# Editing a nanobody against a DUF2007 domain-containing protein

The target is a DUF2007 domain-containing protein from Nitriliruptor sp.

Target sequence: MLEQPEREQQRVVVIASDQAQADLLVAALQASGIPAAATITTVRLGHEWVQGHAVSVTATDEGLALALLRDLGAPPPPSTDDDPTRR

Starting nanobody, numbered sequentially along the chain: QVQLVESGGGSVQAGGSLRLSCAASGNTFSIIVMGWFRQAPGKEREGVAALNVRGGGTYYADSVKGRFTVSLDNAKNTVYLQMNSLKPEDTALYYCAALSSRPDGGSGGRTLSPYWGQGTQVTVSA

All structures and binding effects here are computed predictions, not experimental measurements.

## Candidate 1

Y59S with A98I is predicted to preserve affinity compared with the reference, the best design so far and initially the starting nanobody. In the binder's CDR2, Tyr59 lies against target Gln30 and Ala31, while the smaller serine keeps only Gln30. Position 98 in CDR3 merely grazes target Leu24 as either residue. Neither edit is kept.

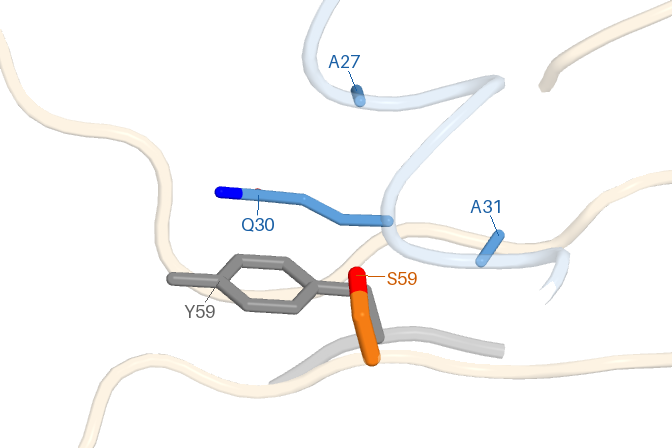
Y59S beside target Ala27, Gln30 and Ala31, with the old side chain gray, the new one orange and target residues blue. Throughout, dashed lines are the polar contacts of just the one model drawn; the text goes by what most predictions agree on, which may be fewer bonds.

## Candidate 2

Calculations indicate that I32V with L112P is neutral toward complex formation, though the uncertain pose leaves this in doubt. Binder Ile32 in CDR1 rests on target Leu72. Leu112 in CDR3 touches target Leu25 and Ala74, and its backbone hydrogen-bonds to Gln21. Proline lacks a backbone NH, but the new contacts cannot be read, and the reference stands.

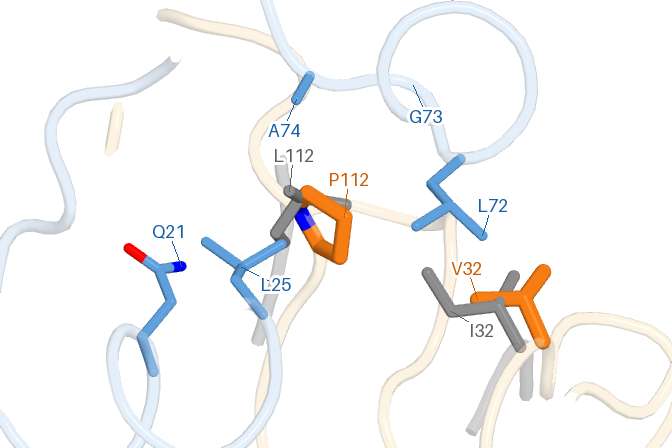
L112P and I32V with target Gln21, Leu25, Leu72, Gly73 and Ala74.

## Candidate 3

N52K, A97M and L112V together have an unfavorable predicted effect on binding and are dropped. They replace CDR2's Asn52, which hydrogen-bonds to target Ser32, enlarge CDR3's Ala97 against target Leu24, and shorten binder Leu112. No reliable pose emerges, and any of these edits could be responsible.

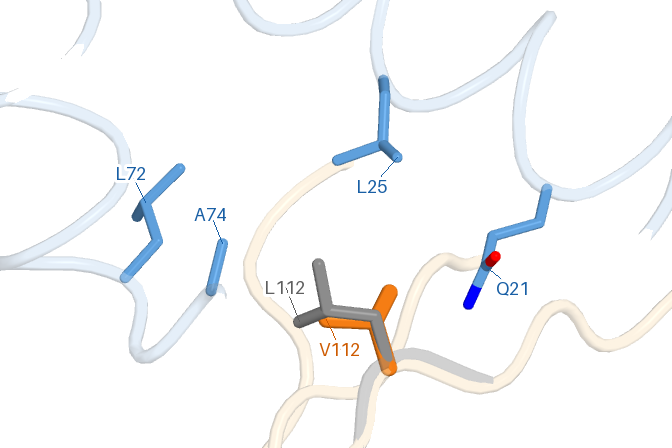
L112V laid onto the reference pose, near target Gln21, Leu25, Leu72 and Ala74.

## Candidate 4

Given I32V and R54W, predicted binding stays level. Binder Val32 still meets target Leu72. In CDR2, Arg54 donates a hydrogen bond to the backbone of target Asp71, whereas tryptophan only brushes Asp71 and Leu72. That bond seems dispensable, and the reference is unchanged.

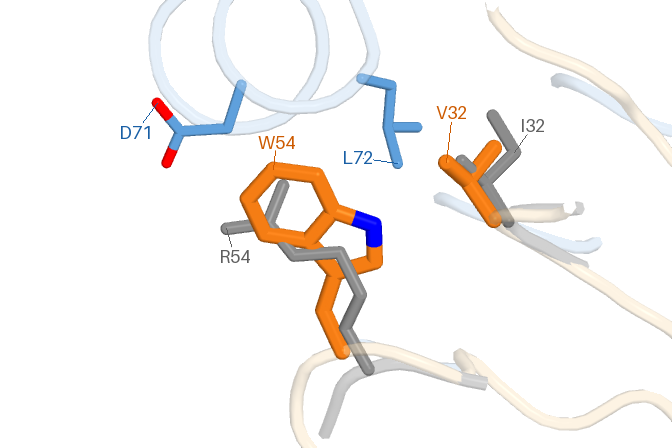
R54W and I32V beside target Asp71 and Leu72.

## Candidate 5

With A98S in place, the binder appears in the model to match the reference, and the edit is set aside. Like alanine, serine hardly reaches target Leu24, which may explain the tolerance. Binder Arg54 loses its bond to target Asp71, again without evident cost.

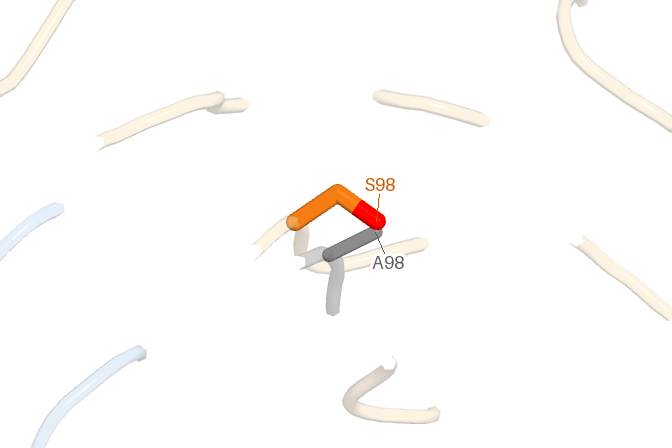
A98S, with no target residue close enough to be drawn.

## Candidate 6

After A97M, the binder is expected to hold the target more loosely than the reference does. Binder Ala97 sits against target Leu24, and the methionine variant cannot be placed with confidence. A plausible inference is that the helix leaves little room here. The edit is discarded, and it alone could account for candidate 3's decline.

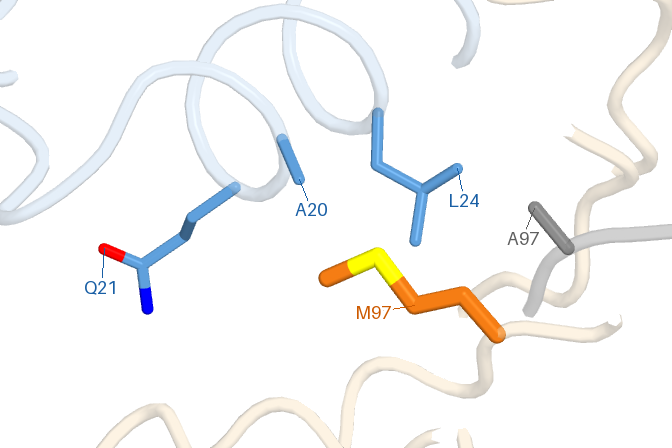
A97M near target Ala20, Gln21 and Leu24.

## Candidate 7

A50N, Y59L and A98G, compared with the reference, are predicted to reduce affinity, and none is kept. CDR2's Ala50 contacts target Ala27, a meeting of small nonpolar groups that asparagine could crowd. The binder also loses the ring facing target Gln30 and Ala31, and glycine may loosen CDR3. With the pose unresolved, the cause remains open.

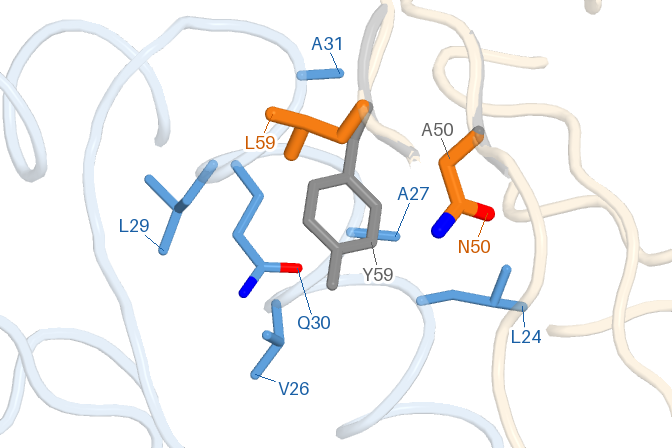
Y59L and A50N laid onto the reference pose, along target Leu24, Ala27, Gln30 and Ala31.

## Candidate 8

Calculations indicate that Y59F with R110Q neither favors nor disfavors complex formation. Binder Phe59 covers target Gln30 and Ala31 as tyrosine does, and CDR3's Gln110 retains arginine's contact with target Gly73. Neither the hydroxyl nor the positive charge seems necessary. The reference stays.

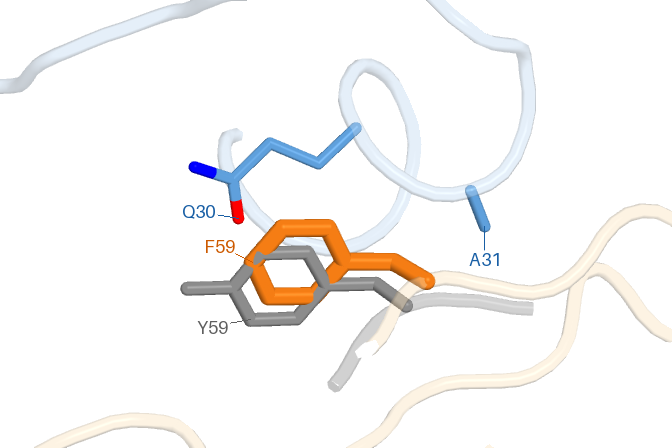
Y59F against target Gln30 and Ala31.

## Candidate 9

For T111H with P114D, the predicted effect on binding is favorable, and this becomes the reference. CDR3 position 111 has no persistent target contact before or after. Binder Pro114 touches target Ala20 and Gln21, while aspartate keeps Gln21 and approaches the like-charged Asp18. Binder Ser101 gains a hydrogen bond to the backbone of target Gly73. A change in loop shape might outweigh the repulsion, but neither edit can be credited alone.

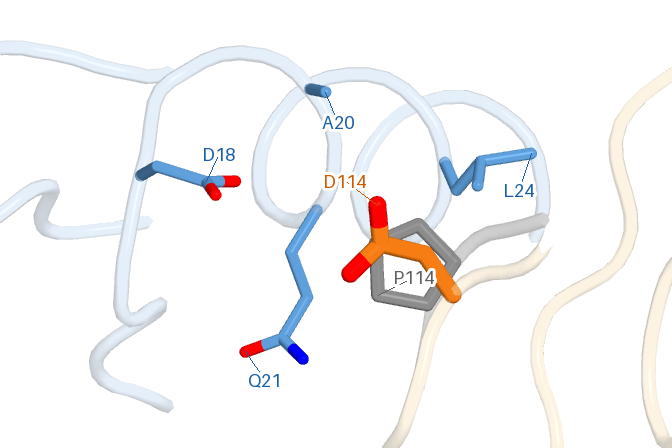
P114D among target Asp18, Ala20, Gln21 and Leu24.

## Candidate 10

Given V33T, predicted binding rises, and the edit is carried forward. This CDR1 residue lies against target Ala28 either way, since threonine keeps valine's branched shape while replacing a methyl with a hydroxyl. Binder Leu112 gains contact with target Leu72, and Ser101 loses its Gly73 bond. Subtle reseating may help, though the contacts offer no clear explanation.

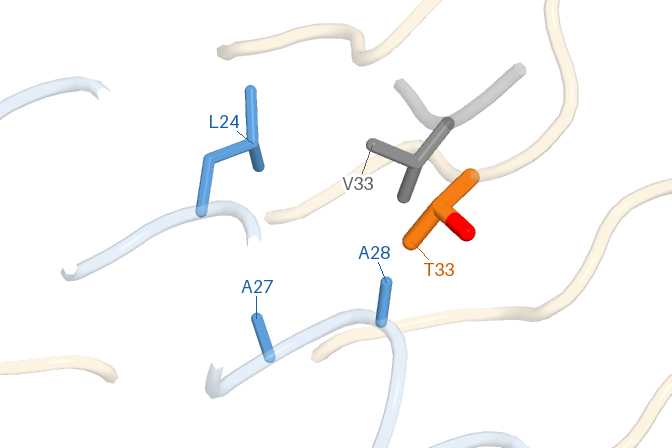
V33T facing target Leu24, Ala27 and Ala28.

## Candidate 11

With D114I in place, the modelled binder appears to underperform the reference by a wide margin. Binder Asp114 touches target Gln21 and Leu24; isoleucine meets Ala20 and Leu24, and the pose shifts. Despite new contacts elsewhere, binder Ala50 leaves target Ala27, Ala97 leaves Leu24, and Ser101 loses its hydrogen bond to the Leu72 backbone. Aspartate stays, apparently helping to seat the binder despite the nearby negative charge.

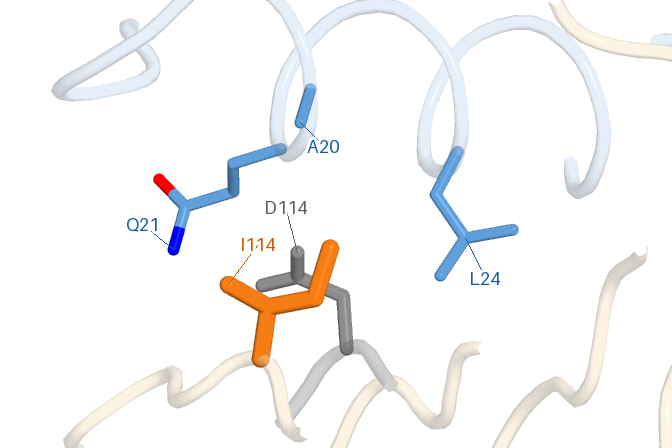
D114I beside target Ala20, Gln21 and Leu24.

## Candidate 12

After S101H, the binder is predicted to grip the target less tightly than the reference does. In CDR3, Ser101 both touches target Leu72 and hydrogen-bonds to its backbone, whereas histidine only touches it. A short hydroxyl probably suits the backbone at this helix end better than a bulky ring, and serine is retained.

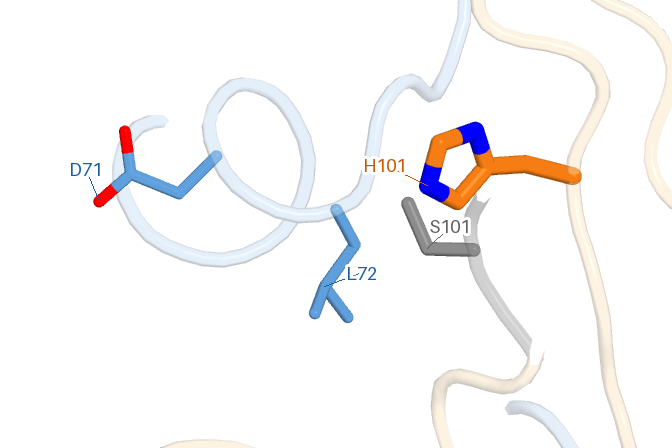
S101H near target Asp71 and Leu72.

## Candidate 13

G109K is predicted to leave affinity about where the reference has it. Neither glycine nor lysine at this CDR3 position makes lasting contact with the target, so the added charge presumably finds no partner. The edit is not adopted.

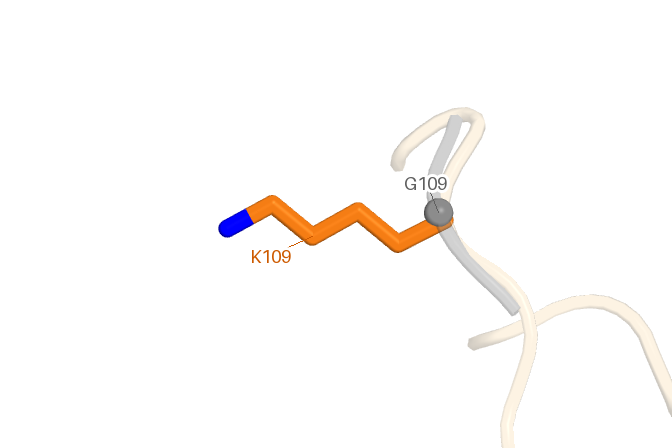
G109K, with no target residue within drawing range.

## Candidate 14

Calculations indicate that I32L with D114L strongly disfavors complex formation, so both are dropped. Binder Leu32 still contacts target Leu72. Leu114 meets target Ala20 and Gln21, giving up aspartate's contact with Leu24. The pose moves, again separating binder Ala50 from target Ala27 and Ala97 from Leu24. The resemblance to candidate 11 points toward position 114, although I32L may contribute.

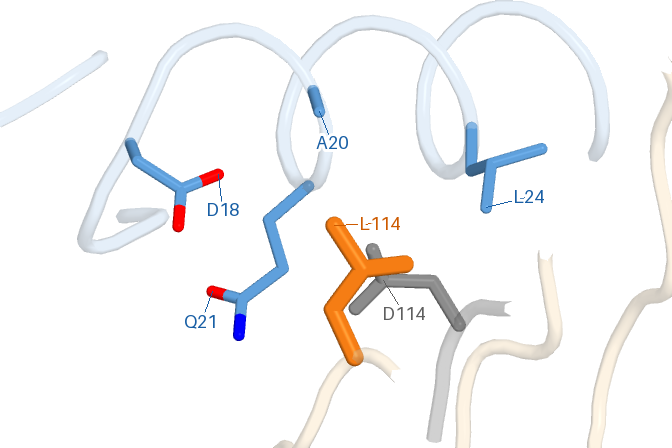
D114L among target Asp18, Ala20, Gln21 and Leu24.

## Candidate 15

Y59E with L99F has a strongly unfavorable predicted effect on binding and yields no dependable pose. In the reference, which stands, binder Tyr59 touches target Gln30 and CDR3's Leu99 rests on target Leu24. Phenylalanine may fit poorly against the helix, or glutamate may be costly at its end; the pair cannot distinguish these possibilities.

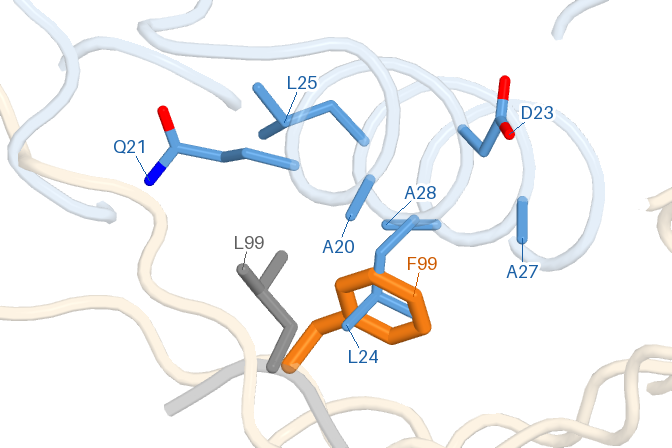
L99F laid onto the reference pose, facing target Gln21, Leu24, Leu25 and Ala28.

## Candidate 16

Given G57P and L99I, predicted binding drops sharply, and the pose is uncertain. CDR2's Gly57 only skims target Ala31, but proline could distort the loop. Isoleucine branches closer to the backbone than leucine, potentially spoiling the fit against target Leu24. Together with candidate 15, this suggests that shape matters at binder position 99, without isolating it. Both edits are discarded.

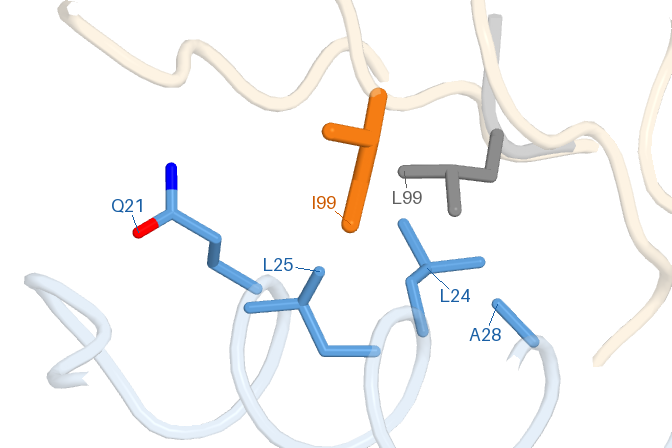
L99I near target Gln21, Leu24, Leu25 and Ala28.

## Candidate 17

With T33V and N52R in place, the binder appears in the model to bind less well than the reference, which is kept. Binder Val33 still meets target Ala28. Arg52 preserves asparagine's hydrogen bond to target Ser32 but loses its Ala31 contact. Binder Ser101 switches its bond from target Leu72 to Gly73, and Leu112 leaves Leu72. Undoing candidate 10 may explain the decline, so arginine's own effect is unclear.

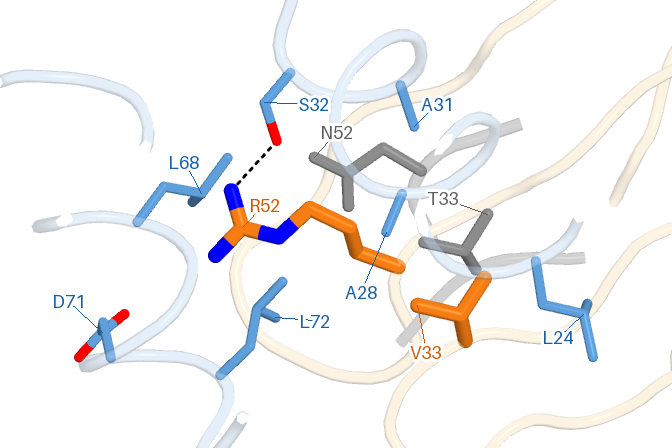
N52R and T33V with target Ala28, Ala31, Ser32 and Leu72.

## Candidate 18

After I32V, G105D and L112I, the binder is expected to hold the target more tightly than the reference does, and all are kept. Binder Val32 maintains contact with target Leu72, while CDR3 position 105 has no steady partner as either residue. Ile112 keeps target Leu72 and Ala74 and trades Gly73 for Leu25. Better hydrophobic contact is a plausible reason, but no edit is isolated.

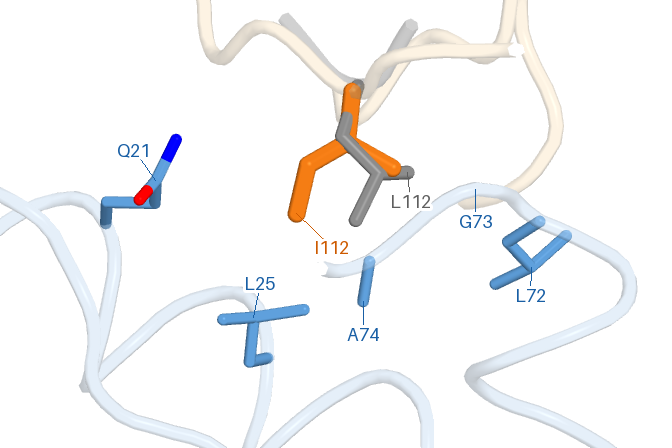
L112I among target Gln21, Leu25, Leu72, Gly73 and Ala74.

## What this target wants from a binder

Candidate 18 is the best design overall, carrying I32V, V33T, G105D, T111H, L112I and P114D. It is predicted to bind far better than the start, with a confidently modelled interface.

Final sequence: QVQLVESGGGSVQAGGSLRLSCAASGNTFSIVTMGWFRQAPGKEREGVAALNVRGGGTYYADSVKGRFTVSLDNAKNTVYLQMNSLKPEDTALYYCAALSSRPDDGSGGRHISDYWGQGTQVTVSA

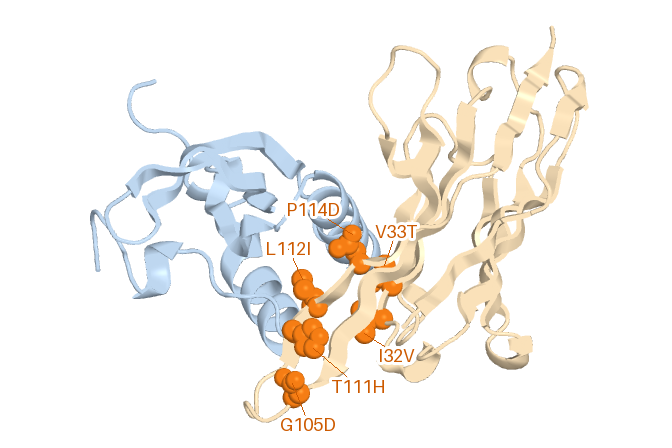
The final complex, with the target pale blue, the binder pale orange and side chains that differ from the start as orange spheres.

The predictions favor a close fit along the target helix from Ala20 to Ser32. Small binder residues, Ala97, Ala50 and Thr33, face target Leu24, Ala27 and Ala28 respectively, while Leu99 covers Leu24 and Leu25. The unedited framework contributes Phe37 against target Asp23 and Leu24, Trp116 against Ala20, and an Arg45 salt bridge to Asp23.

Around target Leu72, the predictions favor aliphatic side chains at binder positions 32 and 112. They also favor short polar groups that form hydrogen bonds: binder Ser101 to the Leu72 backbone, Asp114 to target Gln21, and Asn52 to target Ser32. Binder positions 54, 59, 98, 109 and 110 tolerate some substitutions without predicted gain.

The predictions argue most clearly against bulk at binder positions 97 and 101 and against large aliphatic residues at 114. On evidence from combined edits only, they also discourage replacing Ala50, Asn52, Gly57 or Leu99.